# Substitutions in a minibinder against a DUF6631 family protein

A tryptophan set among leucines is the most distinctive residue of this largely helical site on a DUF6631 family protein from Rhodanobacteraceae. The binder is a 79-residue minibinder that meets it with two helices.

Target sequence: MSVGAKPEDGEKDLAVLFPGRSATIADRIVAMRELNFVESLQHGGQIASLAEAMSAVALQGQLDDLDSLRQVFADRHEQVLDLIAVSCDQEPSWVRTLDARDGENLLLLWWAVHADFFLRRVLTRVQLELLRKVGARDGQTSSRPSPNLGTTRNGSVTTPTVS

Starting binder: NFQLLEAFFENFLSVLDFAIDDFDNERIIDLLSRVFRRFLRFFVRRFGDDDDEDYDEIEDYYEDRLERRLERRRRRRRR

The two are predicted to dock like this:
Amino acid sequence: MSVGAKPEDGEKDLAVLFPGRSATIADRIVAMRELNFVESLQHGGQIASLAEAMSAVALQGQLDDLDSLRQVFADRHEQVLDLIAVSCDQEPSWVRTLDARDGENLLLLWWAVHADFFLRRVLTRVQLELLRKVGARDGQTSSRPSPNLGTTRNGSVTTPTVS
Amino acid sequence: NFQLLEAFFENFLSVLDFAIDDFDNERIIDLLSRVFRRFLRFFVRRFGDDDDEDYDEIEDYYEDRLERRLERRRRRRRR
Repeated sequence: MSVGAKPEDGEKDLAVLFPGRSATIADRIVAMRELNFVESLQHGGQIASLAEAMSAVALQGQLDDLDSLRQVFADRHEQVLDLIAVSCDQEPSWVRTLDARDGENLLLLWWAVHADFFLRRVLTRVQLELLRKVGARDGQTSSRPSPNLGTTRNGSVTTPTVS
Repeated sequence: NFQLLEAFFENFLSVLDFAIDDFDNERIIDLLSRVFRRFLRFFVRRFGDDDDEDYDEIEDYYEDRLERRLERRRRRRRR
């Protein structure tokens, strides 16, 4: 059945109670929420991997290219499906059974809810990388402080967190 | 649904303000502006109401908000 493509705009989800976070996908009312703190820790590696891939696309100036972004998600489809399933409290197996239209709509709902979350991470990574490239390539002719000038350069070089 | 679109794009404009205030990097701001415009068009047409609403007017409203923030930054950069 074609979901939400037809005319019943006003009642297809929880729009009355929680506008902007719900949609009807494959005859289910799906409530999409932002990952909470515990979930973002549990899936920290998946989030970081996705943000890093998007940052690479952004550094090539192609983050506004929907095909490039789609490829990032496709290359990590199992991770993306897991994040989607968690964010909407559905089983991953249900997400995998969606047809292409319903799956794309669910992905877009997920992205709409999480774009802020990911874009802030992406922009921070891109900024740091651009500063690193300027400092290394120009032989540090700029007086700009390098982010890596050892404010907190202890041995904890992996993420500063222990996770 | 206008409320979904407004909430979504308020978050995008917030990210743009963050990038302008904290990074002030022209390449990053230009990239984010292009991402914003591409997603604005895509989401307005995918999630916009099927009523008689003019998608171009909705896009113009949010593009005007984007351009005002970019112009504010240009004035700051010149001094």

Every structure and binding call here is predicted, and none is measured. Each candidate is built on the running best and compared with it, and only substitutions that improve on it carry forward.

## Asn25 to Pro

Q: What is the expected effect of Asn25 to Pro on binding?

A: It is expected to diminish binding greatly. The binder's Asn25, in the loop between the helices, hydrogen-bonds to target Gln127. With proline, no reliable complex emerges. Proline cannot make that side-chain bond, and its rigid ring may distort the turn.

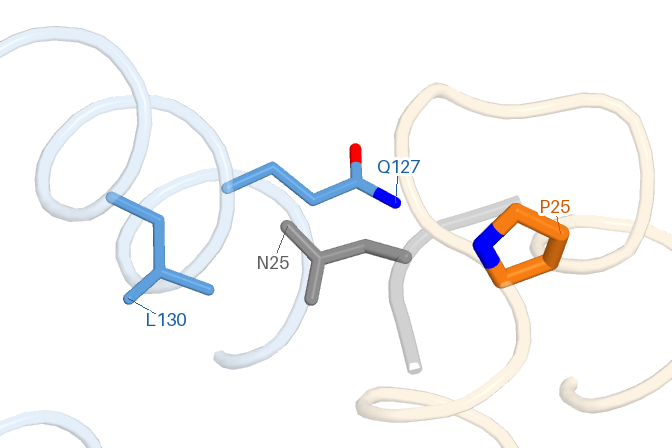
Asn25 to Pro near target Gln127 and Leu130, with the old side chain gray, the new one orange and target residues blue. These views use one predicted model apiece and draw its polar contacts as dashes; only those that persist from model to model count as bonds in the text.

## Leu4 to Ser, Ser14 to Tyr, Phe23 to Thr

Q: Keep, cut or indifferent on these first-helix substitutions?

A: Cut; predicted binding worsens sharply. Leu4 rests on target Gly20, Ser14 hydrogen-bonds to target Arg120, and Phe23 covers target Leu123, Thr124 and Gln127. The candidate has no dependable pose. Lost nonpolar surface or crowding by tyrosine could be responsible, but their effects cannot be separated.

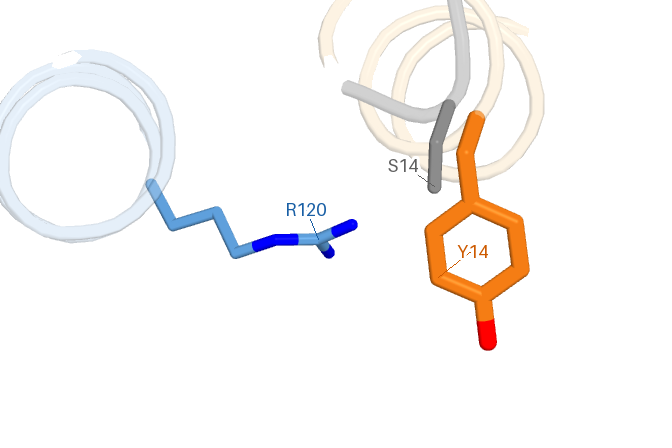
Ser14 to Tyr near target Arg120, with the candidate laid onto the earlier design's pose.

## Phe18 to Tyr

Q: After Phe18 to Tyr, does the binder hold the target more or less avidly?

A: Apparently neither; predicted binding looks unchanged. Either ring lies against target Arg120, and the added hydroxyl finds no partner. Binder Asn25 loses its bond to target Gln127 without evident cost, which suggests the earlier proline does more than remove that bond.

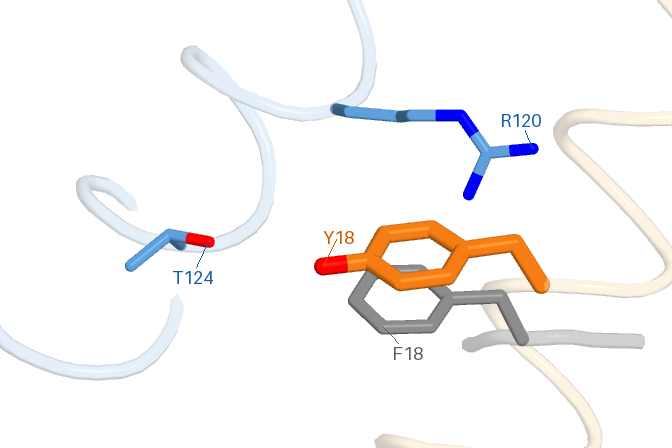
Phe18 to Tyr beside target Arg120 and Thr124.

## Phe8 to Leu

Q: How would Phe8 to Leu change engagement with the target?

A: Modelled engagement stays about the same. In the first helix, Phe8 touches target Ala112 and Ala115, while leucine reaches only Ala112. Binder Ser14 gains a hydrogen bond to target Asp116. A smaller nonpolar side chain seems sufficient against this alanine patch.

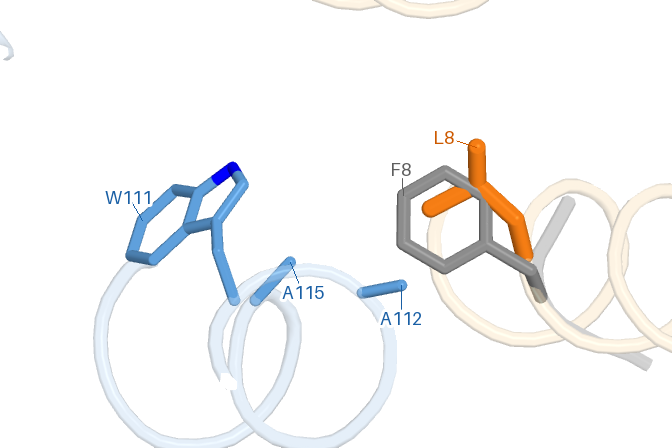
Phe8 to Leu beside target Trp111, Ala112 and Ala115.

## Ile28 to Arg

Q: In brief, what should Ile28 to Arg do to binding?

A: It is expected to weaken binding severely. Early in the second helix, Ile28 nestles against target Leu123, Val126, Gln127 and Leu130. The arginine candidate cannot be placed with confidence, probably because this mostly nonpolar patch offers nothing to offset a buried charge.

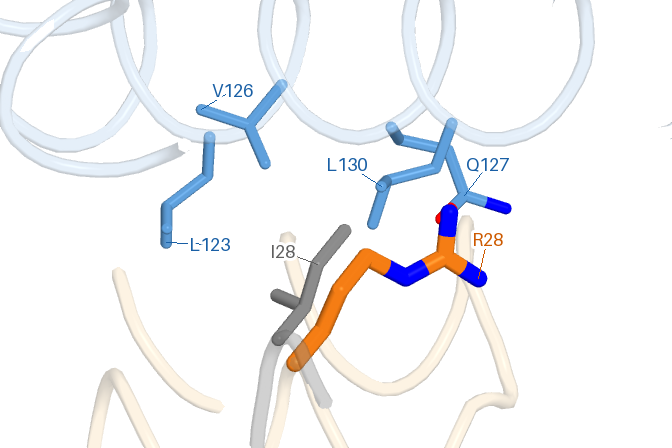
Ile28 to Arg among target Leu123, Val126, Gln127 and Leu130, with the candidate laid onto the earlier design's pose.

## Arg38 to Ser

Q: What is the call on Arg38 to Ser?

A: Indifferent; predicted binding is flat. Arg38, in the second helix, leans on target Leu66. Serine instead touches target Asp64 and hydrogen-bonds to its backbone, apparently an even trade.

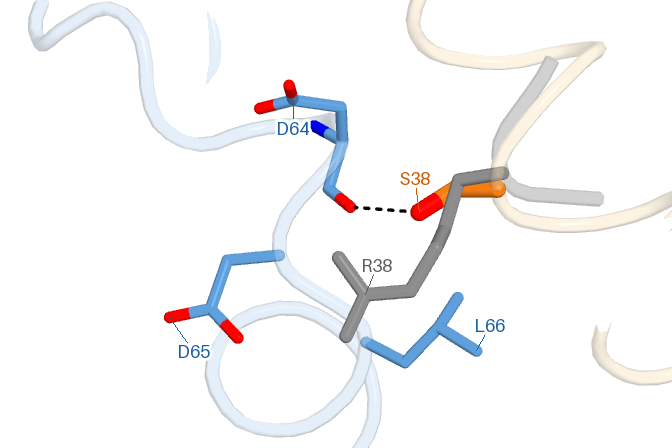
Arg38 to Ser near target Asp64, Asp65 and Leu66.

## Leu31 to Val, Phe39 to Ala, Phe42 to Gln

Q: With these second-helix substitutions, is binding more or less avid?

A: Far less avid, the prediction suggests. Leu31 meets target Ala58 and Leu63, Phe39 meets target Leu66, Leu69 and Trp111, and Phe42 meets target Leu66 and Leu108. No convincing pose remains. Shrinking all three probably strips too much nonpolar surface, though none can be blamed alone.

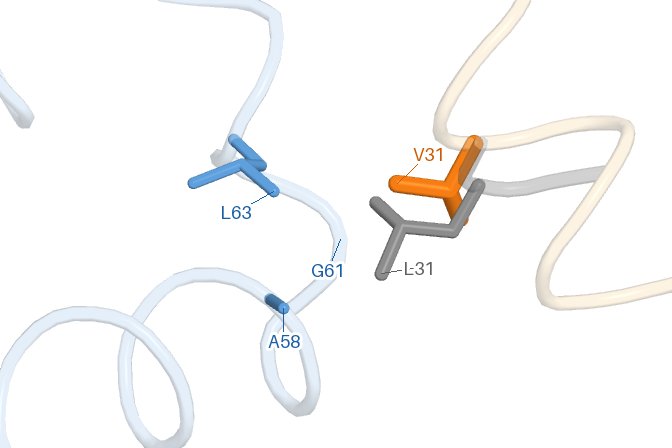
Leu31 to Val near target Ala58, Gly61 and Leu63.

## Asn11 to Asp

Q: How does Asn11 to Asp alter engagement?

A: It leaves computed engagement essentially unchanged. Asn11, in the first helix, sits against target Asp116. Aspartate gains a salt bridge to target Arg21 but stays close to the like charge of Asp116, so attraction and repulsion may cancel.

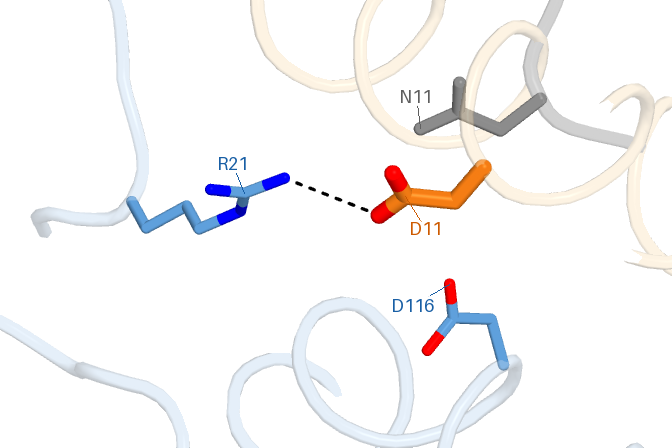
Asn11 to Asp near target Arg21 and Asp116.

## Phe42 to Tyr

Q: What effect is expected from Phe42 to Tyr?

A: It is expected to enhance binding, and it joins the running best. Tyrosine keeps the ring's contacts with target Leu66 and Leu108 and adds hydrogen bonds to target Arg70 and Glu104. It seems to suit a nonpolar patch with a charged rim, even though binder Phe12 slips off target Leu119.

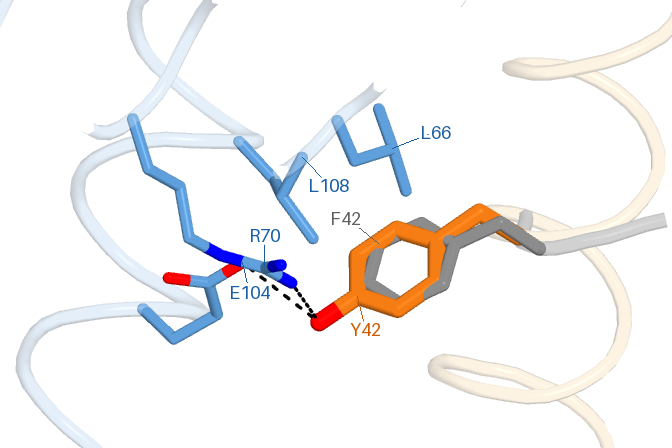
Phe42 to Tyr among target Leu66, Arg70, Glu104 and Leu108.

## Phe18 to Tyr, Arg38 to Gly, Phe39 to Asn

Q: Should this trio be kept or cut, or does it make no difference?

A: Cut; predicted binding worsens. In the running best, Phe18 touches target Arg120, Arg38 touches target Asp64 and Leu66, and Phe39 touches target Trp111. The candidate's placement is uncertain. Glycine and asparagine side by side may loosen the second helix, but the tyrosine could also contribute.

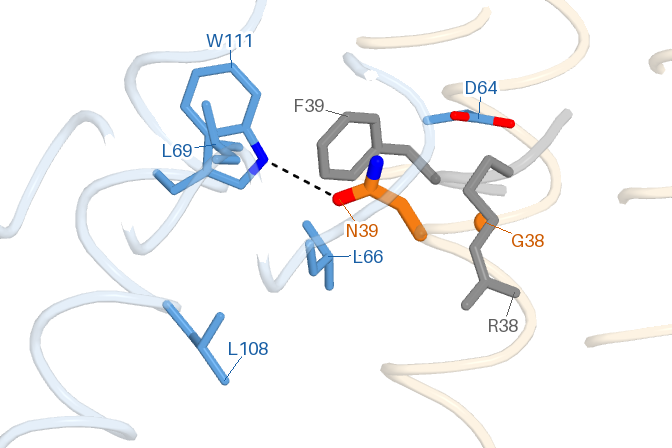
Phe39 to Asn and Arg38 to Gly near target Asp64, Leu66, Leu69, Leu108 and Trp111.

## Phe18 to Tyr

Q: With Tyr42 in place, does Phe18 to Tyr alone make binding more or less avid?

A: Less avid, according to the prediction. The ring still lies on target Arg120, and binder Arg38 even gains a hydrogen bond to the backbone of target Asp64. These contacts do not explain the decline.

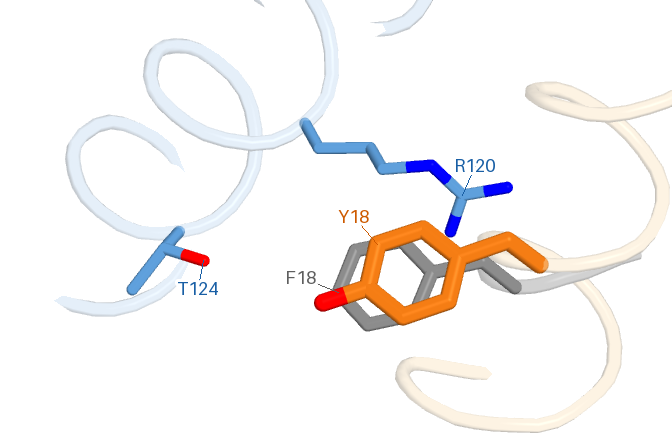
Phe18 to Tyr alongside target Arg120 and Thr124.

## Ile28 to Leu

Q: What would Ile28 to Leu do to engagement?

A: Predicted engagement holds level. Leucine keeps target Leu123, Val126 and Gln127 but misses Leu130, and binder Tyr42 loses its bond to target Arg70. Taken with the arginine result, this suggests that nonpolar character matters more here than exact branching.

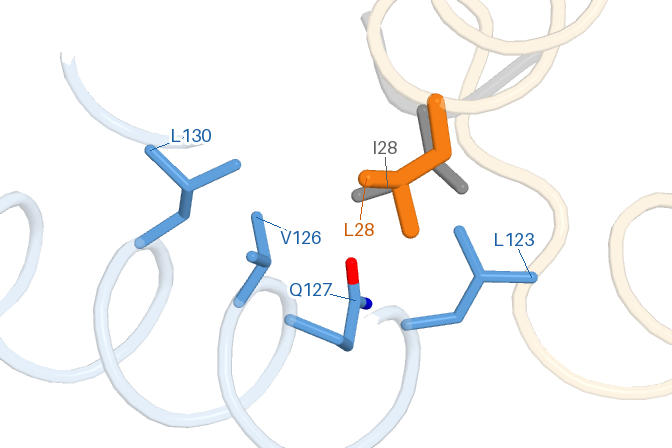
Ile28 to Leu among target Leu123, Val126, Gln127 and Leu130.

## Gln3 to Lys

Q: What is the short answer on Gln3 to Lys?

A: It is expected to have no real effect. Gln3, at the start of the first helix, rests on target Pro19. Lysine only grazes target Pro19 and Gly20, and its charge finds no partner.

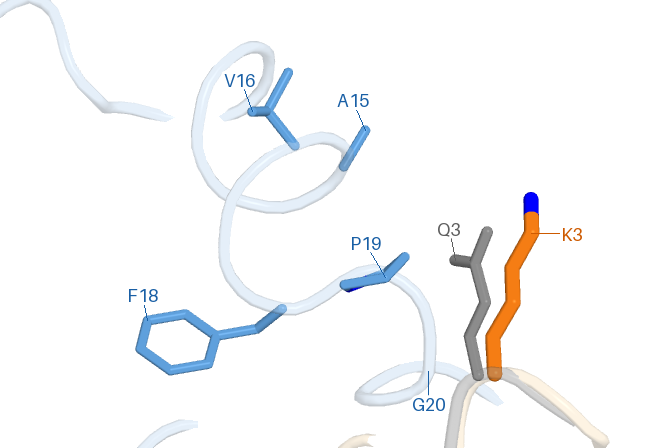
Gln3 to Lys near target Ala15, Val16, Phe18, Pro19 and Gly20.

## Gln3 to Met

Q: Keep, cut or indifferent on Gln3 to Met?

A: Indifferent; modelled binding is flat. Methionine gives up target Pro19 and finds no lasting contact, while binder Leu4 leaves target Gly20. With polar, charged and nonpolar residues faring alike, position 3 appears peripheral.

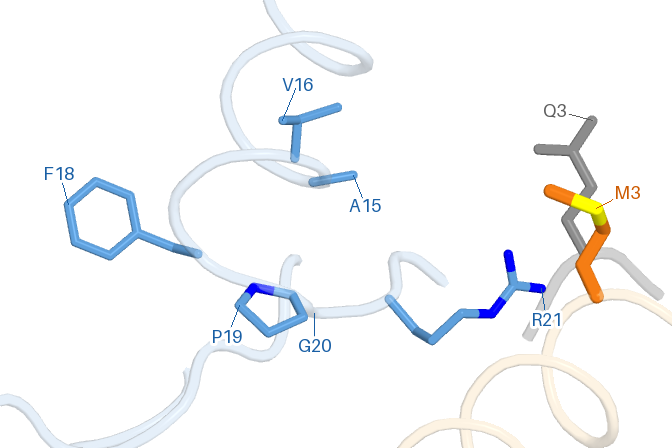
Gln3 to Met near target Ala15, Val16, Phe18, Pro19, Gly20 and Arg21.

## Ser14 to Gly, Val15 to Ala, Phe39 to Gln

Q: After these substitutions, does the binder hold on more or less avidly?

A: Much more avidly, by prediction, and all three enter the running best. Ser14 hydrogen-bonds to target Asp116 and Arg120, whereas glycine bonds to Arg120 through its backbone. Ala15 keeps valine's contacts with target Asp116 and Leu119 and adds a backbone bond to Asp116. Smaller side chains may let the first helix settle closer, and binder Asn11 now reaches target Ala112 and Val113.

On the second helix, Gln39 retains phenylalanine's contact with target Trp111, adds a hydrogen bond to it and touches target Leu66. Glutamine is long enough to pack and polar enough to pair with the indole. No candidate isolates these substitutions, so they share the credit.

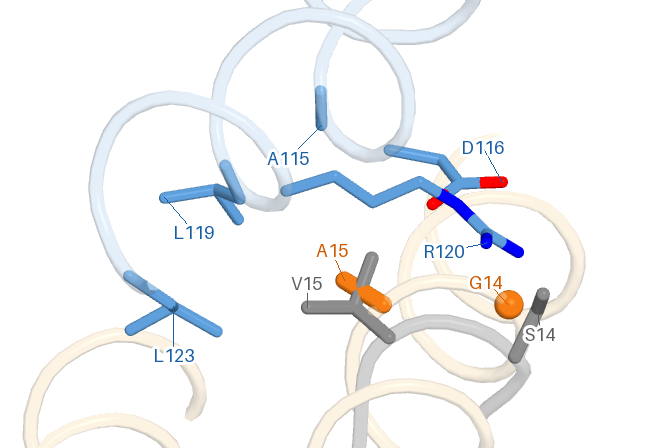
Val15 to Ala and Ser14 to Gly near target Ala115, Asp116, Leu119, Arg120 and Leu123.

## Phe18 to Tyr

Q: Next to Gly14 and Ala15, how would Phe18 to Tyr change engagement?

A: It weakens predicted engagement greatly. Phe18 lies on target Arg120, but the tyrosine candidate has no trustworthy pose. A closer-fitting helix might leave less room for the hydroxyl, though no contacts confirm this.

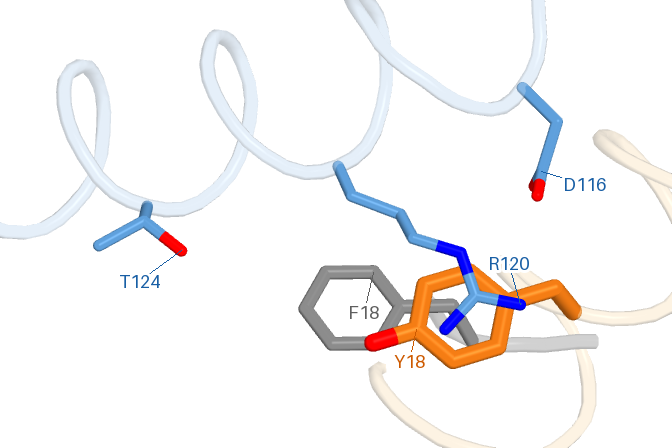
Phe18 to Tyr near target Asp116, Arg120 and Thr124.

## Phe8 to Leu

Q: On the current running best, what is expected of Phe8 to Leu?

A: It is expected to enhance binding, and it carries forward. Both side chains touch only target Ala112, but their neighbors shift. Binder Asn11 gains a hydrogen bond to the backbone of target Ala112 and loses one to that of Val113, and binder Asn11 and Phe12 both gain contact with target Ala115. Leucine, neutral earlier, may suit the remodelled helix better than a bulky ring does.

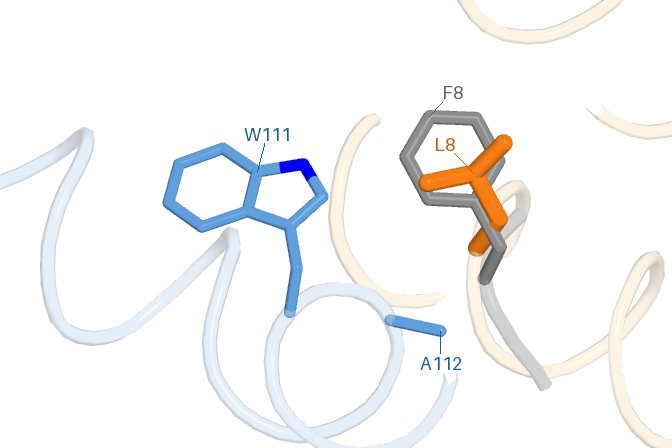
Phe8 to Leu beside target Trp111 and Ala112.

## Phe18 to Tyr

Q: With Leu8 in place, what is the call on Phe18 to Tyr?

A: Cut; predicted binding worsens sharply. Tyrosine keeps the contact with target Arg120, but binder Asn11 loses its hydrogen bonds to the backbone of target Ala115 and Asp116. The hydroxyl may disturb how the first helix seats, a cost the starting design does not show.

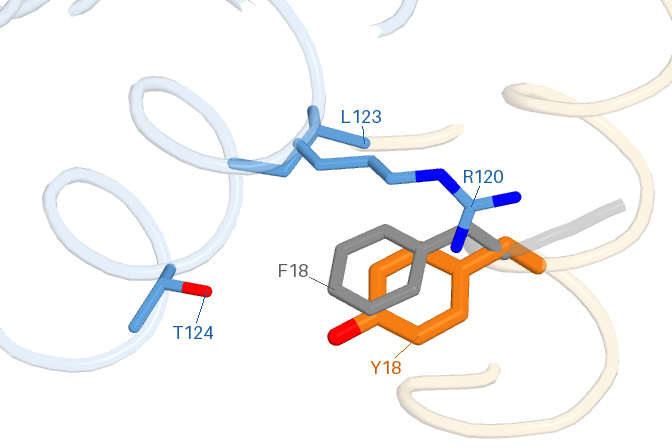
Phe18 to Tyr near target Arg120, Leu123 and Thr124.

## What the target wants

The best design overall carries Phe8 to Leu, Ser14 to Gly, Val15 to Ala, Phe39 to Gln and Phe42 to Tyr. It is predicted to bind far better than the start, with a confidently modelled interface.

Final binder: NFQLLEALFENFLGALDFAIDDFDNERIIDLLSRVFRRQLRYFVRRFGDDDDEDYDEIEDYYEDRLERRLERRRRRRRR

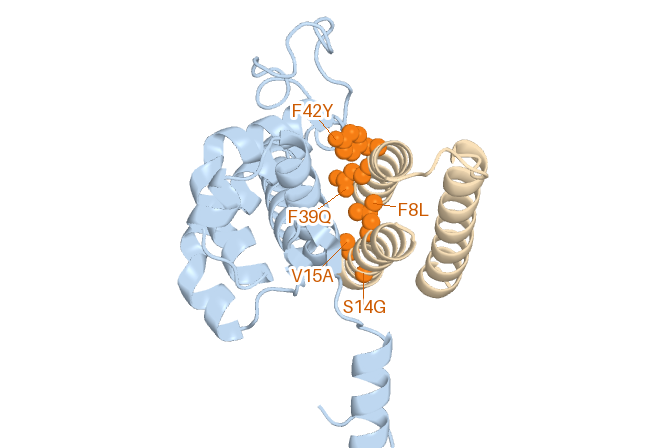
The final complex, with the target pale blue, the binder pale orange and the side chains that differ from the start as orange spheres.

On the binder's first helix, the predictions favor a compact face: Leu8 against target Ala112, Asn11 bonding to the target backbone, and Gly14 and Ala15 offering their own backbone to target Arg120 and Asp116. They favor phenylalanine at 18, against target Arg120.

Nonpolar binder residues cover target Leu119 and Leu123: Phe12, Phe23, Leu32, and isoleucine or leucine at 28. Farther along the second helix, the predictions favor side chains that both pack and hydrogen-bond, with Tyr42 reaching target Leu66, Leu108, Arg70 and Glu104, and Gln39, as part of its trio, meeting target Trp111. Binder positions 3 and 38 look tolerant of the single substitutions tried.

The predictions argue against proline at binder position 25, arginine in the nonpolar patch at 28, tyrosine at 18, and shrinking Leu31, Phe39 and Phe42 together.